# Fitting a nanobody to a PRC-barrel protein

A tyrosine sits on one strand of this target, with a phenylalanine and an isoleucine close by and a glycine-rich loop farther along the chain. The target is a PRC-barrel domain-containing protein from Halobacteria, possibly just one domain of it, and the binder is a 121-residue nanobody. Every structure and binding outcome here is computed, not measured.

Target sequence: MNTATIDDERIEERIENPEPKHLLRLREGRVIGVHTDSYDIIGRVTEEGELEVASDGEVGVIVSIYILLGGGESQFAYLIYSNDSLGEKMELNIVGPGGESEPLEGLEVVSDE

Starting nanobody: QVQLQESGGGLVQPGGSLRLSCAASGRTFSILLMSWFRQAPGKEREFVAVAAKNPDKTFYADSVQGRFTVSRDDAKNTVYLQMNSLKPEDTAVYYCAIRLFRSTSNHYDYWGQGTQVTVSS

This is the structural model for those sequences.
Amino acid sequence: MNTATIDDERIEERIENPEPKHLLRLREGRVIGVHTDSYDIIGRVTEEGELEVASDGEVGVIVSIYILLGGGESQFAYLIYSNDSLGEKMELNIVGPGGESEPLEGLEVVSDE
Amino acid sequence: QVQLQESGGGLVQPGGSLRLSCAASGRTFSILLMSWFRQAPGKEREFVAVAAKNPDKTFYADSVQGRFTVSRDDAKNTVYLQMNSLKPEDTAVYYCAIRLFRSTSNHYDYWGQGTQVTVSS
């Protein structure tokens, strides 16, 4: 498992157990730290998320990131919020052979400056 | 509630080309990943390629890099695999798989039935 960290002085905001609002305010180009049980990655937001509501009332947000460090051979990932009849999920999905997802546990937003 | 149907397989000479298609039908909100896998006789199913939600974000197995191209048409919920410079080692049943962004599992949600590709003289 690869571990990547961001210097504390560069962190603008540190968030435990992120909520949908934390995904919705991430802007393209922003560098972020992403933490799950198995992963500590540093990525850059490549596509901002928008709140989507399906005709059956299910809700989702998808933020796309390019992995800078900590993703092994994978170069892309998603941060995914979903809320449906089975409940809410907030997950990291790493684009690769397994299609793997894990609960998103932490998010760090890096200062632009 | 999603069905996947692969097509485009067949018999081809070494060096030839084939284009596989896989259409998803049924209820989908948004498809996060559309992937191709293959399984040769006596071997485990192996990953071939994946097209992420943004089709320009792709990932390939080393064995097919540079020869295969995955693409997707989200208006049709269809993924394609263009296979060029085919080798006998590419002989396998090819499966498509999808992951919805609103998934109940940590892996691919739906799999197709497969289409046979045979590369032989």
């Amino acid at each position: 498992m690869n571990t990547a960290t961001i210097d504390d002085e560069r962190i603008e905001e540190r968030i435990e157990n992120p909520e949908p609002k934390h995904l919705l305010r991430l802007r393209e180009g922003r560098v972020i730290g992403v933490h799950t049980d198995s992963y500590d990655i540093i990525g850059r937001v490549t596509e901002e998320g928008e709140l989507e509501v399906a005709s059956d009332g299910e809700v989702g947000v998808i933020v796309s990131i390019y992995i800078l460090l900590g993703g092994g051979e994978s170069q892309f990932a998603y941060l995914i919020y979903s809320n449906d009849s089975l409940g809410e999920k907030m997950e990291l999905n790493i684009v690769g052979p397994g299609g793997e997802s894990e609960p998103l546990e932490g998010l760090e937003v890096v200062s632009d400056e | 509630q999603v069905q996947l149907q692969e097509s485009g397989g067949g018999l081809v000479q070494p060096g030839g080309s084939l284009r596989l298609s896989c259409a998803a039908s049924g209820r989908t909100f948004s498809i996060l990943l559309m992937s191709w896998f293959r399984q040769a006789p006596g071997k485990e199913r192996e990953f071939v390629a994946v097209a992420a939600k943004n089709p320009d974000k792709t990932f390939y197995a080393d064995s097919v890099q540079g020869r295969f191209t995955v693409s997707r048409d989200d208006a049709k919920n269809t993924v394609y695999l263009q296979m060029n410079s085919l080798k006998p080692e590419d002989t396998a049943v090819y499966y498509c798989a999808i992951r919805l962004f609103r998934s109940t599992s940590n892996h691919y949600d739906y799999w197709g039935q497969g289409t046979q590709v045979t590369v032989s003289s």

Numbering runs sequentially along each chain, with no antibody scheme. Each mutant is built on the best design so far, called the reference, and compared with it.

## H107G

H107 lies in the nanobody's CDR3 loop. Its contacts are unknown, since the model cannot confidently place the starting design.

The mutant is more likely to bind, by the model, and becomes the reference. G107 only grazes target G98, G99 and E100, so the benefit probably comes from removing bulk or freeing the backbone beside that loop.

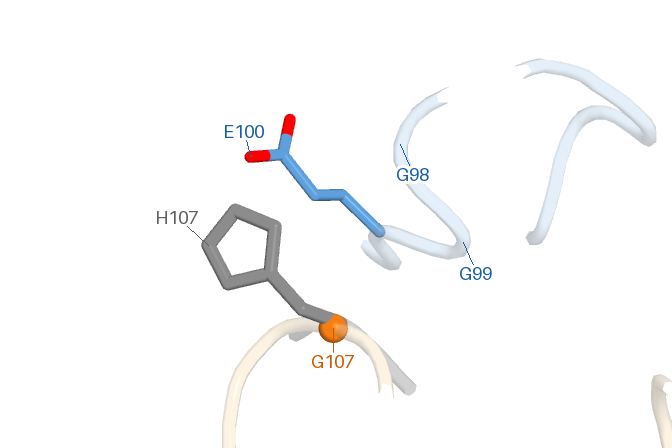
H107G beside target G98, G99 and E100, with the old side chain gray, the new one orange and target residues blue. These views use one predicted model apiece and draw its polar contacts as dashes; a bond that most other predictions lack is treated as absent in the text.

## F101M and S103R

In CDR3, F101 rests on target G60, I62 and I80, while the backbone of S103 hydrogen-bonds to target K89.

Predicted binding is sharply reduced, and no reliable pose remains. Methionine may cover the hydrophobic patch less well than a flat ring, or arginine may be repelled by K89. The pair cannot separate these possibilities.

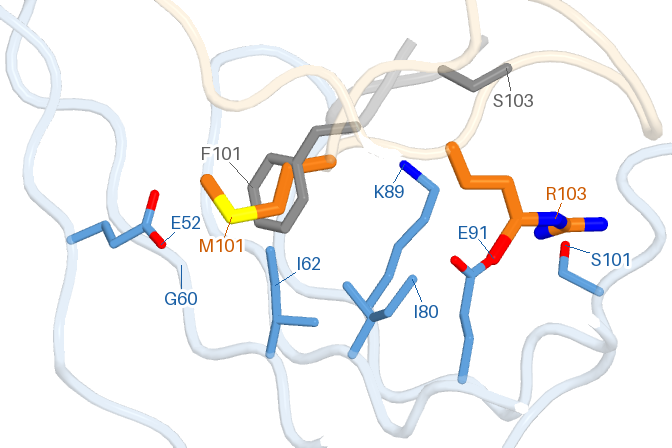
F101M and S103R, with target residues including G60, I62, I80 and K89.

## S30N and R99K

S30 in CDR1 has no lasting contact. R99 in CDR3 forms a salt bridge with target E91 and hydrogen-bonds to target S101 and the backbone of target G99.

Together the edits are expected to help, and both are carried forward. N30 brushes target E52. K99 keeps the hydrogen bonds but drops the salt bridge, and binder N106 stops packing on target E100. These contacts do not explain the gain, and neither edit can be credited alone.

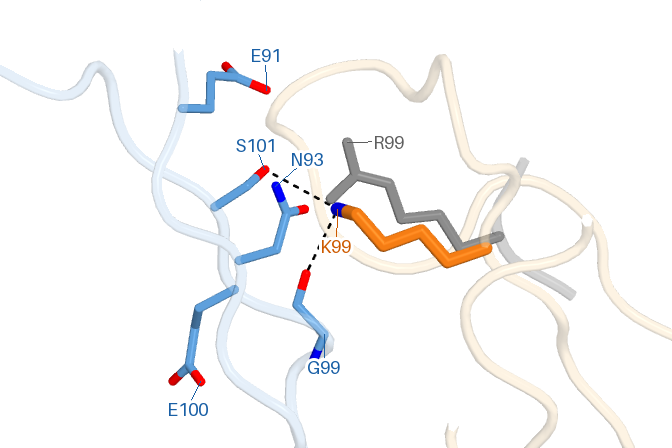
R99K near target E91, G99 and S101.

## A52L

A52 in CDR2 tucks its methyl group against target Y78 and V95.

This mutant is far less likely to bind, by the model, which no longer settles on a pose. Leucine suits the hydrophobic surroundings chemically, so the likely problem is too little room.

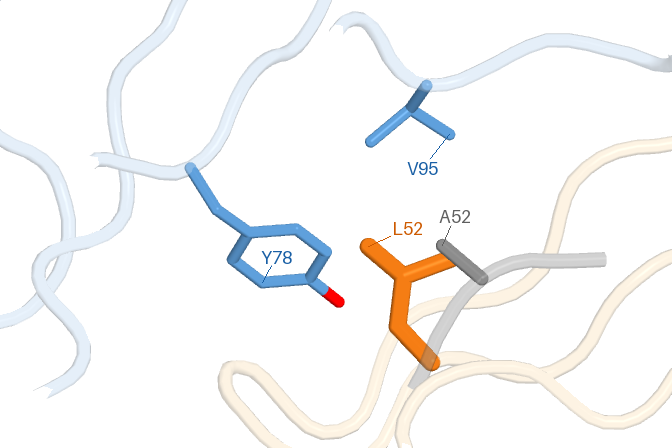
A52L next to target Y78 and V95.

## L33K and Y108D

L33 in CDR1 packs against target V95. Y108 in CDR3 lies over target G98 and G99 and hydrogen-bonds to the backbone of target G96.

The pair is expected to hurt badly, and the complex loses any dependable arrangement. Both edits put a charge where an uncharged side chain packs, so either could be paying to shed water without finding a partner.

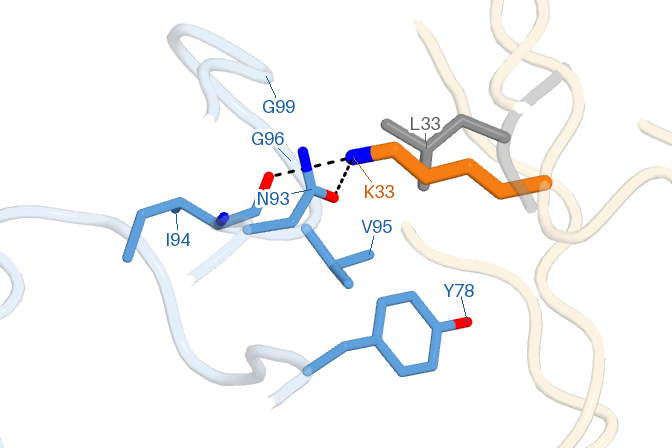
L33K among target Y78, N93, V95 and their neighbors.

## S105N

S105 in CDR3 makes only glancing contact with target S101.

Predicted binding is essentially unchanged, so the reference keeps serine. Asparagine touches S101 just as lightly, suggesting that this position contributes little directly.

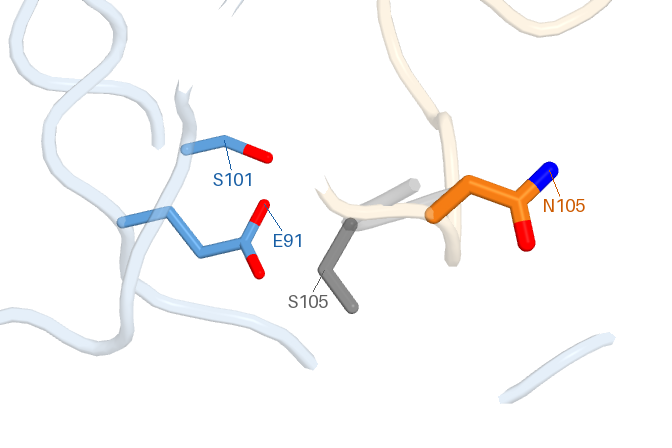
S105N near target E91 and S101.

## L32Y and S105G

L32 in CDR1 nestles against target Y78, I80 and N93, while binder S105 skims target S101.

The model makes binding much less likely and cannot place the nanobody with confidence. Tyrosine may be too large for the space leucine fills. That is the more natural suspect, though glycine could also loosen CDR3.

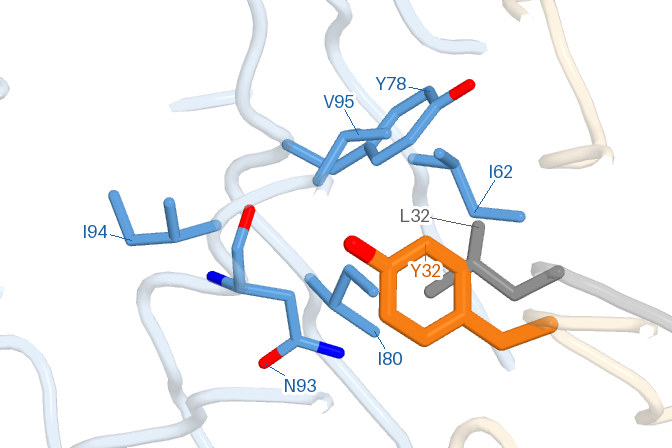
L32Y with target Y78, I80, N93 and surrounding residues.

## L33V and S103T

Binder L33 contacts target V95, and the backbone of binder S103 bonds to target K89.

Predicted binding falls steeply. Both contacts disappear, leaving V33 just touching target Y78 and T103 just touching target E91. Binder G107 gains a backbone hydrogen bond with target G98, but binder F59 leaves target S74 and binder K99 loses its bond to target S101. Valine may be too short, or threonine's branch may distort CDR3.

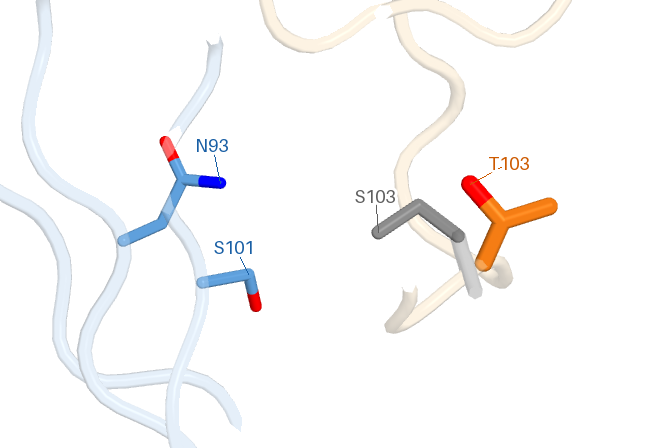
S103T near target N93 and S101.

## A52P and K57S

Both positions are in CDR2, where A52 meets target Y78 and V95 and K57 leans on target F76.

These edits are expected to hurt, and the reference stands. P52 and S57 keep the same partners, but binder V50 and F59 come away from target G96 and S74, respectively. CDR3 gains hydrogen bonds, yet its R102 also nears the like-charged target K89. Proline's rigidity or serine's shortness may shift how the nanobody sits.

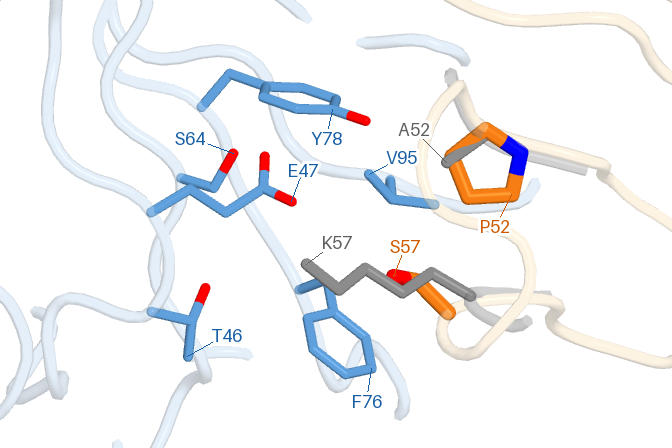
A52P and K57S, with target residues including F76, Y78 and V95.

## R102K and S105T

In CDR3, R102 packs on target E58 and S82 and forms a salt bridge with E58. S105 sits at the fringe, by target S101.

Predicted binding holds about level, and neither edit is kept. K102 still packs on E58 but moves its salt bridge to target D84, while T105 remains peripheral. This acidic patch seems to accept either positive side chain.

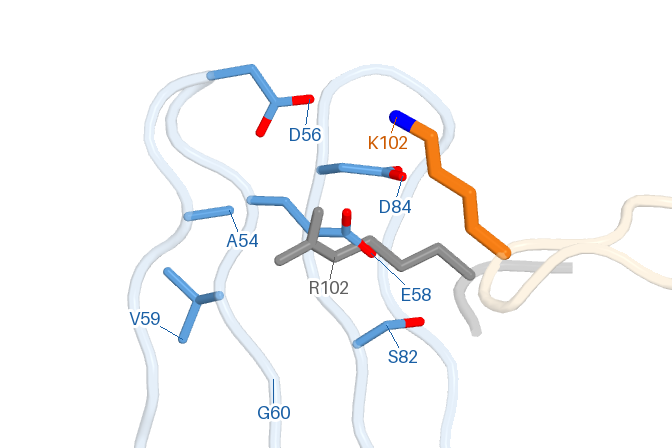
R102K near target E58, S82 and D84.

## K57N

Binder K57 lies against target F76, with no salt bridge for its charge.

Predicted binding is improved, and this mutant becomes the reference. N57 keeps the F76 contact and adds a hydrogen bond to target Y78. Nearby, binder N54 gains one to target S64, although binder F101 slips off target G60. A short, neutral amide plausibly fits this aromatic and polar surface better than lysine.

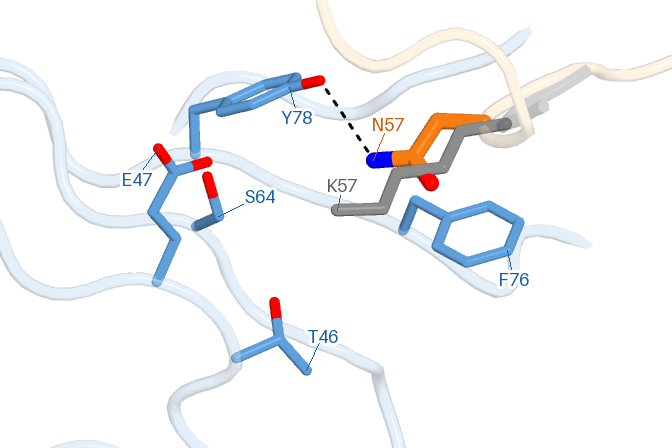
K57N beside target S64, F76 and Y78.

## K53F and N57F

In CDR2, K53 packs along target I62 and Y78, while N57 touches target F76 and hydrogen-bonds to Y78.

By the model, binding is about as likely as before, so the reference stays. F53 bonds to Y78 through its backbone, F57 spreads over target S64, F76 and Y78, and binder L33 picks up target G99. The added packing may offset the loss of asparagine's hydrogen bond.

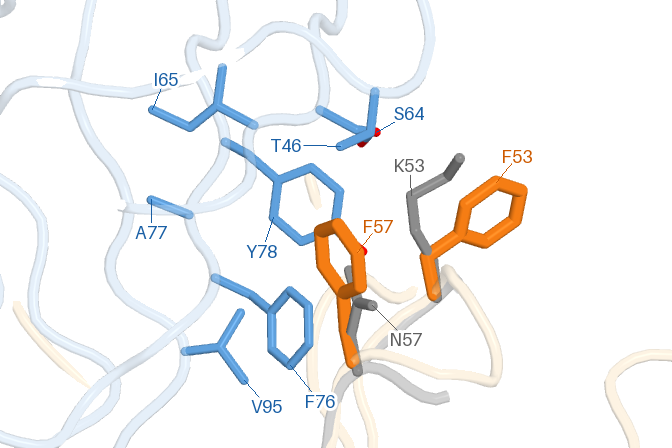
K53F and N57F, with target residues including S64, F76 and Y78.

## L32P

Binder L32 fills the space between target Y78, I80 and N93.

A large drop in binding is predicted. Proline keeps Y78 and I80 but loses N93, and binder N54 gives up its hydrogen bonds to target S64 and Y78. New contacts, including a salt bridge from binder R27 to target E58, do not compensate. Proline probably underfills the space or bends CDR1, disturbing CDR2 next door.

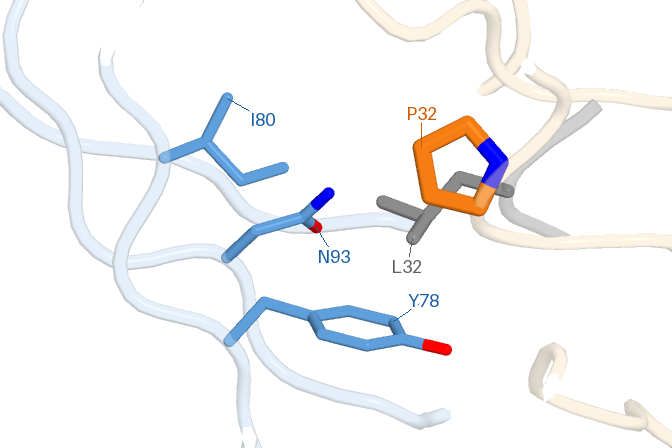
L32P against target Y78, I80 and N93.

## L33F

The leucine at binder position 33 rests on target V95.

The edit is expected to make little difference and is not kept. F33 reaches target Y78, N93 and G99 as well as V95, and other contacts form, but binder Y108 loses its hydrogen bond to target G96. There seems to be room for a ring here, though more contact brings no net advantage.

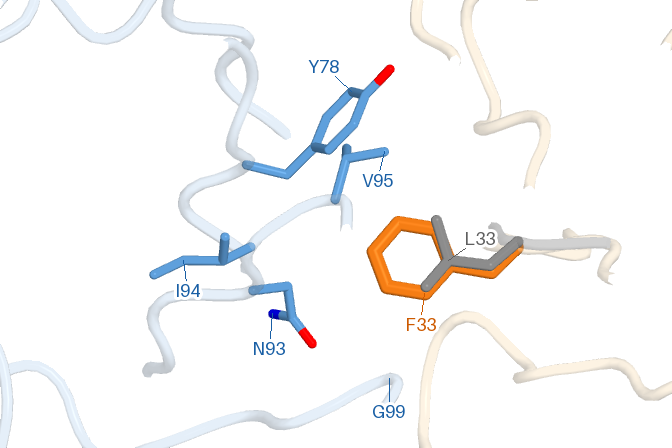
L33F among target Y78, N93, V95 and G99.

## F29M

F29 in CDR1 has no consistent partner on the target.

Predicted binding hardly moves, and phenylalanine stays. Methionine finds no steady partner either, and binder R102 stops packing on target S82 at no apparent cost. Position 29 appears to lie outside the interface.

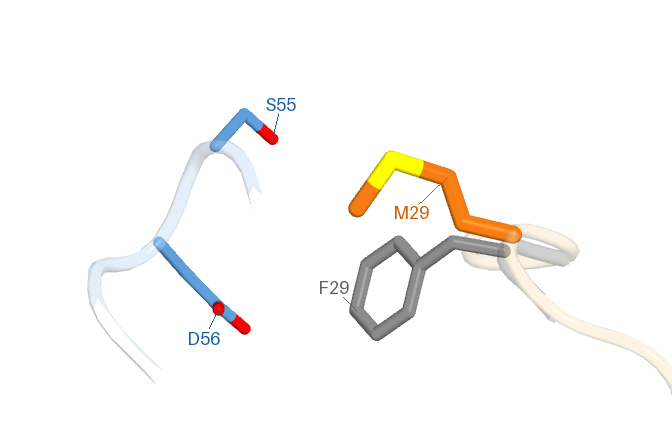
F29M, with target S55 and D56.

## Y108N

Binder Y108 covers target G98 and G99 and hydrogen-bonds to the backbone of target G96.

The mutant is much less likely to bind, by the model. Asparagine loses the bond and scarcely reaches the glycines. Since L33F loses the same bond without a net penalty, the ring lying flat on exposed backbone may matter more. That would also fit the earlier pair containing Y108D.

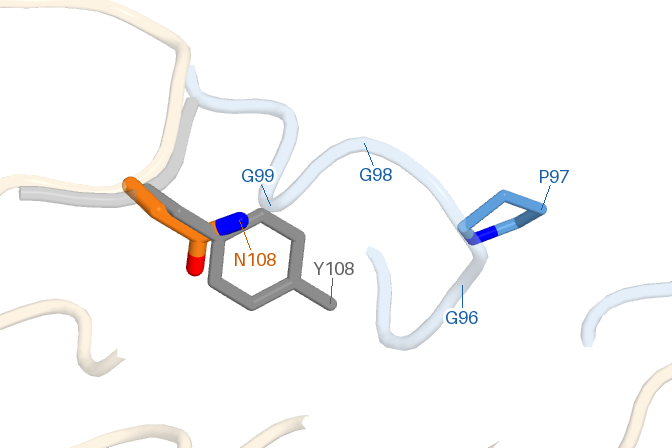
Y108N beside the target loop from G96 to G99.

## F29Y and G107P

Binder F29 makes no steady contact, and binder G107 lightly touches target G98 and G99.

Predicted binding is greatly reduced. Y29 stays clear of the target, while P107 presses on G98, and binder Y108 loses both its G98 packing and its bond to target G96. Proline displacing its neighbor is the likelier cause, although a contribution from Y29 cannot be excluded.

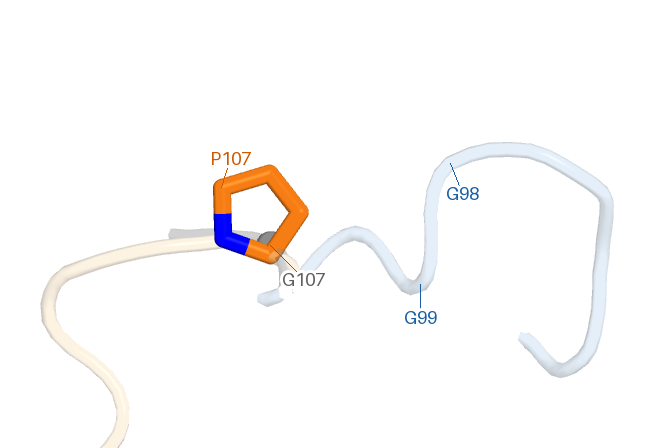
G107P next to target G98 and G99.

## The resulting nanobody

The best design is the K57N mutant, which also carries H107G, S30N and R99K. It is far more likely to bind than the start, by the model, and its predicted interface is confident.

Final sequence: QVQLQESGGGLVQPGGSLRLSCAASGRTFNILLMSWFRQAPGKEREFVAVAAKNPDNTFYADSVQGRFTVSRDDAKNTVYLQMNSLKPEDTAVYYCAIKLFRSTSNGYDYWGQGTQVTVSS

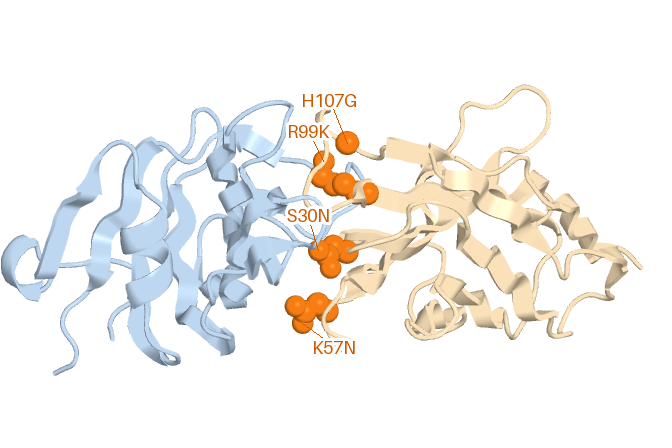
The final complex, with the target pale blue, the nanobody pale orange and side chains that differ from the start as orange spheres.

## What this target wants from a binder

Around target Y78, I80 and V95, the predictions favor closely fitted hydrophobic side chains: leucine at binder position 32, alanine at 52, and leucine or phenylalanine at 33. Binder N54 adds hydrogen bonds to target E47, S64 and Y78. At binder position 57, they favor asparagine over lysine, while phenylalanine is tolerated alongside K53F.

Along the target's G96 to G99 loop, they favor a broad ring at binder position 108 with glycine beside it at 107. Binder F47 and F59 also pack on target P97, and binder K99 hydrogen-bonds to target G99 and S101.

Elsewhere, the modelled interface pairs binder F101 with target I62, the backbone of binder S103 with target K89, and binder R27 with target D56. Arginine or lysine at binder position 102 suits the acidic patch around target E58. Binder positions 29 and 105 accept the conservative swaps tried.

The predictions argue most clearly against leucine at binder position 52, proline at 32 and shrinking Y108. Tyrosine at 32, lysine or valine at 33, proline at 52 or 107, and changes at 101 and 103 also look risky, though these appear only in paired edits.